# Nanobody design against a Saprospirales endonuclease domain-containing protein

The starting design was a 123-residue nanobody that sat on its target, an endonuclease domain-containing protein from Saprospirales, mainly through CDR2 and CDR3.

Target sequence (possibly a single domain): MSYKTVLELARWMRTNPTPAEQIFWSKVRNKKFYGLKFYRQYIIEHSNILGSKSFFISDFYCHQGKTIIEIDGDIHHYQMEYDQLREERLIEMEYNILRFENDLVLNNWNAVESELKRKLLL

Starting nanobody: QVQLVETGGGLVQAGGSLRLSCAASGSTSSLFAIGWFRQAPGKEREFVATIISSGGPTYYADSVKGRFTISRDNGKNMVYLQMHSLKPEDTAIYYCAAISSKHAFDPEDYGYWGQGTQVTVSS

Folding the sequences together gives this model.
């Protein structure tokens, strides 16, 4: 898939957020989270094999600590093996990955905030 | 779970047209995208087109742009591939496939596949 196509998809996803993504964004947008800038639907090239590029679109990203933030439902999927390989590539690229369950973001922002502070500010 | 069934394949002369249909059934509300792949004899399976299931954008392989159109009927869980100006190089088994993950369109992200329908374009 071309970068242009991935960019169009990311733009569409920013205008069509999940409820948990809406809540997360409402708390961190405009540098409201301790002056840090967050990005939505951030595009990362995670592989380039002989000019064939693969991309990952993260739910959120913060340059502080090179941190990817994923907001996931409870996932027990057939795609776990490929997701693991992609995650290993991201870790090898020195990204840090934080995951939050949808329910935590929806129902307990204080817990999300505490973990974000711990990872991003200390 | 999700089941995908393709119809509409067949034999057509070069320059002709065909419309492929993909009927999705089961837990279809969880799907992020539905698309088409094709595989010619002795070749790797390749991407053709995809449409975001919630009414979002469409995407095409360069080899089919301007000739193929993907569309959906939101009320019937149907996805269509309208093919025009067909060439012998378009001869393949065409597969309907679907993604439940919203993170990427890597071929490995397609977790549901149909049985395939043969399209043969004669010269």
């Amino acid at each position: 898939m071309s970068y242009k196509t991935v960019l169009e998809l990311a733009r569409w996803m920013r205008t069509n957020p999940t409820p948990a993504e809406q809540i997360f964004w409402s708390k961190v947008r405009n540098k409201k989270f301790y002056g840090l800038k967050f990005y939505r639907q951030y595009i990362i090239e995670h592989s380039n094999i002989l000019g064939s590029k693969s991309f990952f679109i993260s739910d959120f990203y913060c340059h502080q600590g090179k941190t990817i933030i994923e907001i996931d439902g409870d996932i027990h999927h057939y795609q776990m093996e490929y997701d693991q390989l992609r995650e290993e590539r991201l870790i090898e690229m020195e990204y840090n990955i934080l995951r939050f369950e949808n329910d935590l973001v929806l129902n307990n922002w204080n817990a999300v905030e505490s973990e974000l502070k711990r990872k991003l500010l200390l | 779970q999700v089941q995908l069934v393709e119809t509409g394949g067949g034999l057509v002369q070069a320059g002709g047209s065909l419309r492929l249909s993909c009927a999705a059934s089961g837990s279809t509300s969880s799907l992020f995208a539905i698309g088409w792949f094709r595989q010619a004899p002795g070749k790797e399976r390749e991407f053709v087109a995809t449409i975001i299931s919630s009414g979002g954008p469409t995407y095409y392989a360069d080899s089919v742009k301007g000739r193929f159109t993907i569309s959906r009927d939101n009320g019937k869980n149907m996805v269509y591939l309208q093919m025009h100006s067909l060439k012998p190089e378009d001869t393949a088994i065409y597969y309907c496939a679907a993604i439940s993950s919203k993170h990427a369109f890597d071929p490995e992200d397609y977790g549901y596949w149909g049985q395939g329908t043969q399209v043969t374009v004669s010269s």

Residues are numbered sequentially along each chain, not by an antibody scheme. All structures, and all verdicts on binding, came from computation rather than measurement.

The binder's Phe32, Ile52, Pro57 and Tyr59 covered a target helix bearing Thr5, Leu9 and Trp12. In CDR3, His103 paired backbones with the target's strand residue Ile57, while Asp106 and Asp109 formed salt bridges with the target's Arg86. This design was the first baseline.

## 1. Positions 52, 56 and 59

With lysine in place of Ile52, glutamine in place of Gly56 and phenylalanine in place of Tyr59, the binder was predicted to bind less avidly. These CDR2 positions had faced the target's Thr5, Leu9 and Trp12, but the candidate yielded no reliable pose. A charge against that hydrophobic surface could have been costly, although no replacement could be blamed individually. The baseline stood.

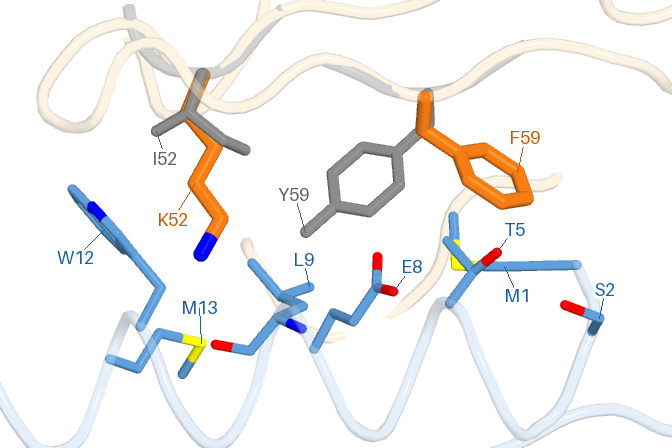
Lysine at 52 and phenylalanine at 59 are overlaid on the earlier pose near the target's Thr5, Leu9 and Trp12, with old side chains gray, new ones orange and target residues blue. These views use one predicted model apiece and draw its polar contacts as dashes; a bond that most other predictions lack is treated as absent in the text.

## 2. Position 59

The predicted effect of isoleucine in place of Tyr59 was stronger binding. Isoleucine kept the contacts with the target's Thr5 and Leu9, while the binder's Phe32 reached Trp12 and its framework Phe47 reached Met1. A compact, branched side chain perhaps let the neighbors settle closer. This candidate became the baseline.

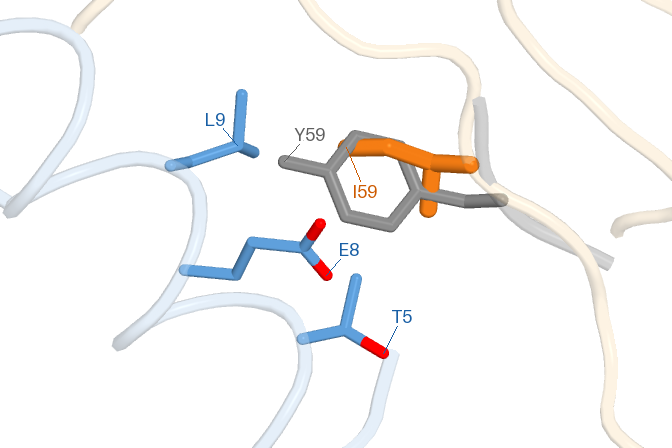
Isoleucine replaces Tyr59 beside the target's Thr5, Glu8 and Leu9.

## 3. Position 110

The binder was altered by arginine in place of Tyr110, and its predicted grip loosened. The CDR3 tyrosine had only grazed the target's Gln79, and arginine found no lasting partner. The pose shifted, and the binder's His103 lost its backbone pairing with Ile57, suggesting that the aromatic ring had helped support the loop. The replacement was dropped.

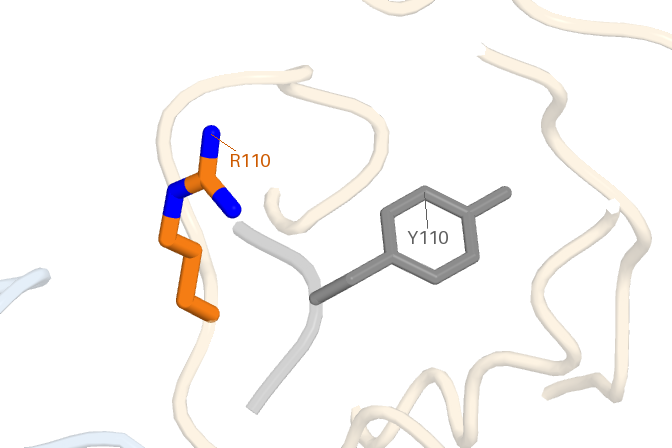
Arginine replaces Tyr110, with the old binder overlaid on the new pose and no target residue near enough to draw.

## 4. Position 57

With leucine in place of Pro57, the binder was expected to bind more avidly. Proline had rested on the target's Trp12 alone, whereas leucine also covered Glu8 and Leu9. Its longer reach from CDR2 plausibly buried more of the helix. Leu57 joined the baseline.

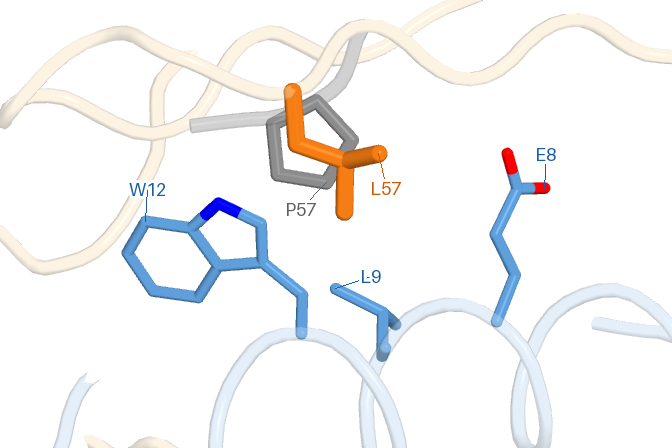
Leucine replaces Pro57 near the target's Glu8, Leu9 and Trp12.

## 5. Position 55

The computed effect of asparagine in place of Gly55 was much weaker binding. Glycine had made no persistent contact. Asparagine touched the target's Trp12, but the binder's Phe32 came away from Met13 and its Leu57 from Leu9. The CDR2 turn may have needed glycine's flexibility or small size, and Gly55 stayed.

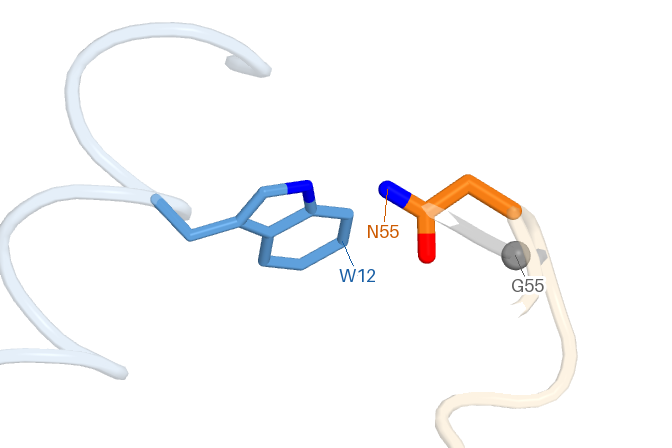
Asparagine replaces Gly55 next to the target's Trp12.

## 6. Position 102

Arginine in place of Lys102 altered CDR3 and tightened the computed grip. Both side chains lay against the target's Met13 and formed a salt bridge with Glu21, but arginine gave up lysine's bridge to Asp59. The contacts therefore did not explain the gain. Arg102 was carried forward.

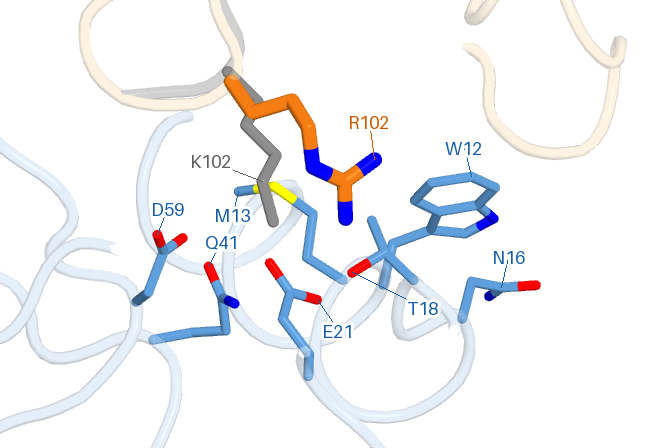
Arginine replaces Lys102 among the target's Met13, Glu21 and Asp59.

## 7. Position 57

With glutamate in place of Leu57, the binder was predicted to bind about as before. Glutamate lost the target's Leu9 but still lay against Trp12 and hydrogen-bonded to it. The binder's Lys65 also gained a salt bridge with Glu8. Polar gains apparently offset lost packing, and the baseline kept leucine.

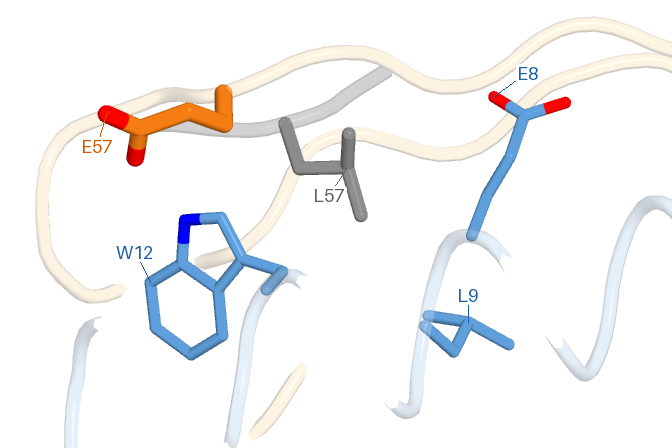
Glutamate replaces Leu57 near the target's Glu8, Leu9 and Trp12.

## 8. Position 106

The expected effect of glycine in place of Asp106 was weaker binding. Aspartate had hydrogen-bonded to the target's Ser54 and Tyr82, whereas glycine merely brushed Lys53 and Ser54. Nearby in CDR3, Phe105 gained backbone pairing with the target's Phe55 and Glu108 bonded to Ser54, but Asp109 also left Tyr82. The new bonds seemingly did not repay the loss of Tyr82, and the baseline was unchanged.

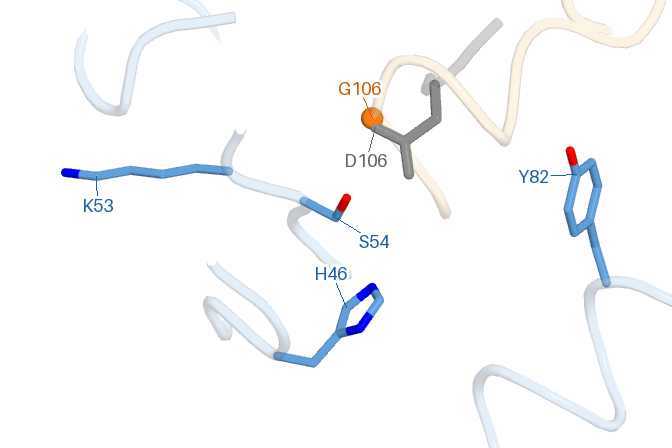
Glycine replaces Asp106 near the target's Lys53, Ser54 and Tyr82.

## 9. Positions 103, 106 and 110

CDR3 was altered by arginine in place of His103, glycine in place of Asp106 and tryptophan in place of Tyr110, and the modelled grip tightened. Histidine had touched the target's Phe56 and hydrogen-bonded to Glu70. Arginine preserved the backbone pairing with Ile57, formed salt bridges with Asp59, Glu70 and Asp72, and bonded to the backbone of Ile71. That acidic pocket suited a long, positive side chain, despite the target's Arg86 and Arg99 nearby.

Trp110 settled on the target's Met1, which tyrosine had only skimmed, while Gly106 again gave up the bonds to Ser54 and Tyr82. Since glycine alone had fared worse, the gain presumably depended on one or both of its companions. All three entered the baseline.

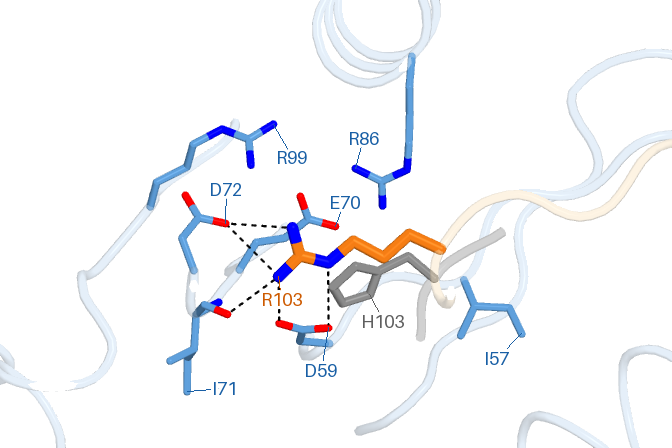
Arginine replaces His103 among the target's Ile57, Asp59, Glu70, Asp72 and Arg86.

## 10. Positions 54, 59 and 107

With glycine in place of Ser54, threonine in place of Ile59 and valine in place of Pro107, the binder was predicted to bind more avidly. Threonine traded packing on the target's Thr5, Glu8 and Leu9 for a hydrogen bond to Glu8, which the binder's Leu57 now also touched. Position 54 lost a faint contact with Trp12, and position 107 remained marginal, near the target's Ser52. The hydroxyl suited its acidic neighbor, but credit could not be divided. All three were kept.

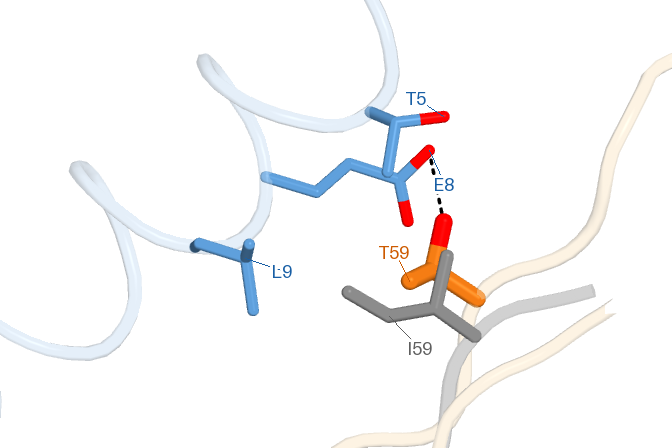
Threonine replaces Ile59 beside the target's Thr5, Glu8 and Leu9.

## 11. Position 100

The predicted effect of valine in place of Ser100 was binding neither much stronger nor much weaker. Serine had grazed the target's Tyr78, and valine grazed Gln79. This CDR3 position seemed too peripheral to matter much, and serine remained.

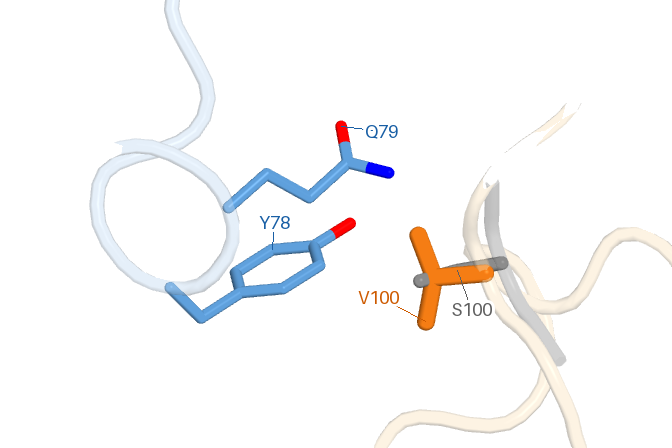
Valine replaces Ser100 near the target's Tyr78 and Gln79.

## 12. Positions 101, 102 and 106

The binder was altered by alanine in place of Ser101, tyrosine in place of Arg102 and threonine in place of Gly106, and its predicted grip loosened greatly. Arg102 had rested on the target's Met13, while the other two had made little or no contact. No dependable pose emerged to show which replacement had hurt, and none was kept.

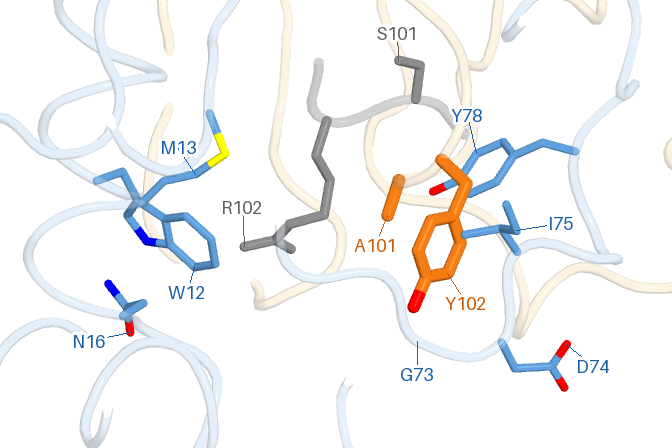
Alanine at 101 and tyrosine at 102 are overlaid on the earlier pose near the target's Trp12, Met13, Asn16 and Tyr78.

## 13. Position 104

With glycine in place of Ala104, the binder was expected to bind far less avidly. Alanine had packed against the target's Phe56, whereas glycine scarcely reached Phe55. The pose moved, the binder's Phe105 lost its backbone pairing with Phe55, and its Arg103 left Arg86. The methyl group probably both filled space and steadied CDR3 along the strand. Alanine stayed.

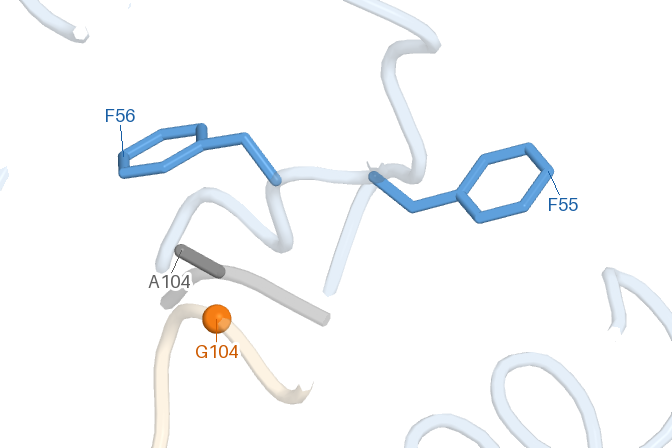
Glycine replaces Ala104 beside the target's Phe55 and Phe56.

## 14. Position 59

The modelled effect of tyrosine in place of Thr59 was much weaker binding. The restored ring covered the target's Thr5, Glu8 and Leu9 but lost the hydrogen bond to Glu8. The binder's Phe47 came off Thr5, and its Leu57 came off Glu8 and Leu9. As candidate 2 had suggested, bulk here seemed to hold the neighbors away. The baseline stood.

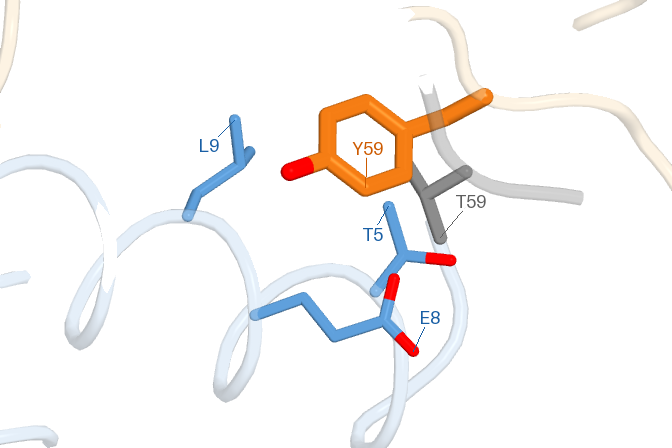
Tyrosine replaces Thr59 beside the target's Thr5, Glu8 and Leu9.

## 15. Position 59

Lysine in place of Thr59 altered CDR2 and greatly loosened the computed grip. Lysine touched the target's Thr5 and turned the hydrogen bond with Glu8 into a salt bridge. However, the binder's Phe47 lost Thr5, its Leu57 lost Glu8 and its Asp62 lost a salt bridge with Lys4. Matching charge apparently could not make up for excess length, and threonine was retained.

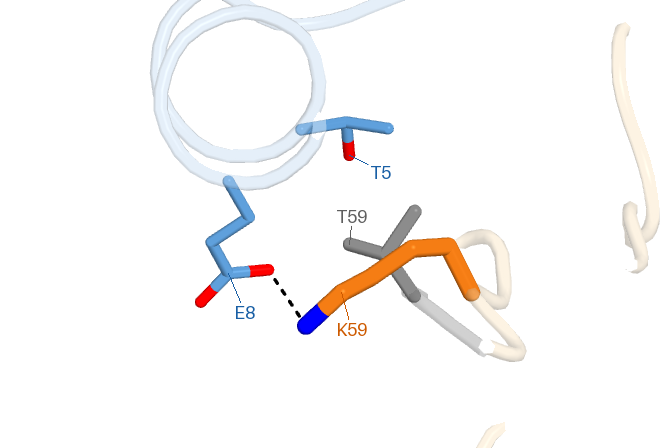
Lysine replaces Thr59 beside the target's Thr5 and Glu8.

## What the predictions favored

Candidate 10 was the best overall, with a confidently modelled interface and far stronger predicted binding than the start. It carried Gly54, Leu57, Thr59, Arg102, Arg103, Gly106, Val107 and Trp110.

Final sequence: QVQLVETGGGLVQAGGSLRLSCAASGSTSSLFAIGWFRQAPGKEREFVATIISGGGLTTYADSVKGRFTISRDNGKNMVYLQMHSLKPEDTAIYYCAAISSRRAFGVEDWGYWGQGTQVTVSS

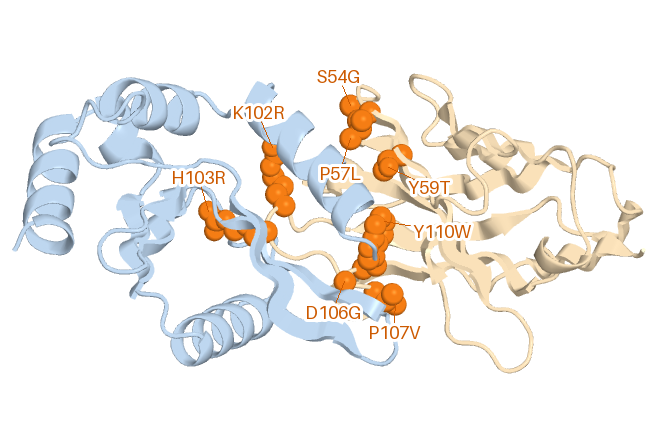
The final complex shows the target in pale blue, the binder in pale orange and side chains that differ from the start as orange spheres.

Along the target's first helix and neighboring Met1, the predictions favored hydrophobic cover from the binder's Phe32, Phe47, Ile52 and Leu57, though glutamate served about equally at 57. Position 59 did best with a short, branched side chain, ultimately threonine bonded to the target's Glu8.

In CDR3, they favored arginine over lysine at 102, against the target's Met13, and alanine over glycine at 104, against Phe56. The best design paired the backbones of Arg103 and Phe105 with the target's strand, placed Arg103 among Asp59, Glu70 and Asp72, and laid Trp110 on Met1, although Arg103 and Trp110 were only tested together.

The predictions argued against tyrosine or lysine at binder position 59, asparagine at 55, arginine at 110 and removing the Asp106 side chain on its own. A new contact was generally a poor trade when it displaced neighbors from the helix or strand.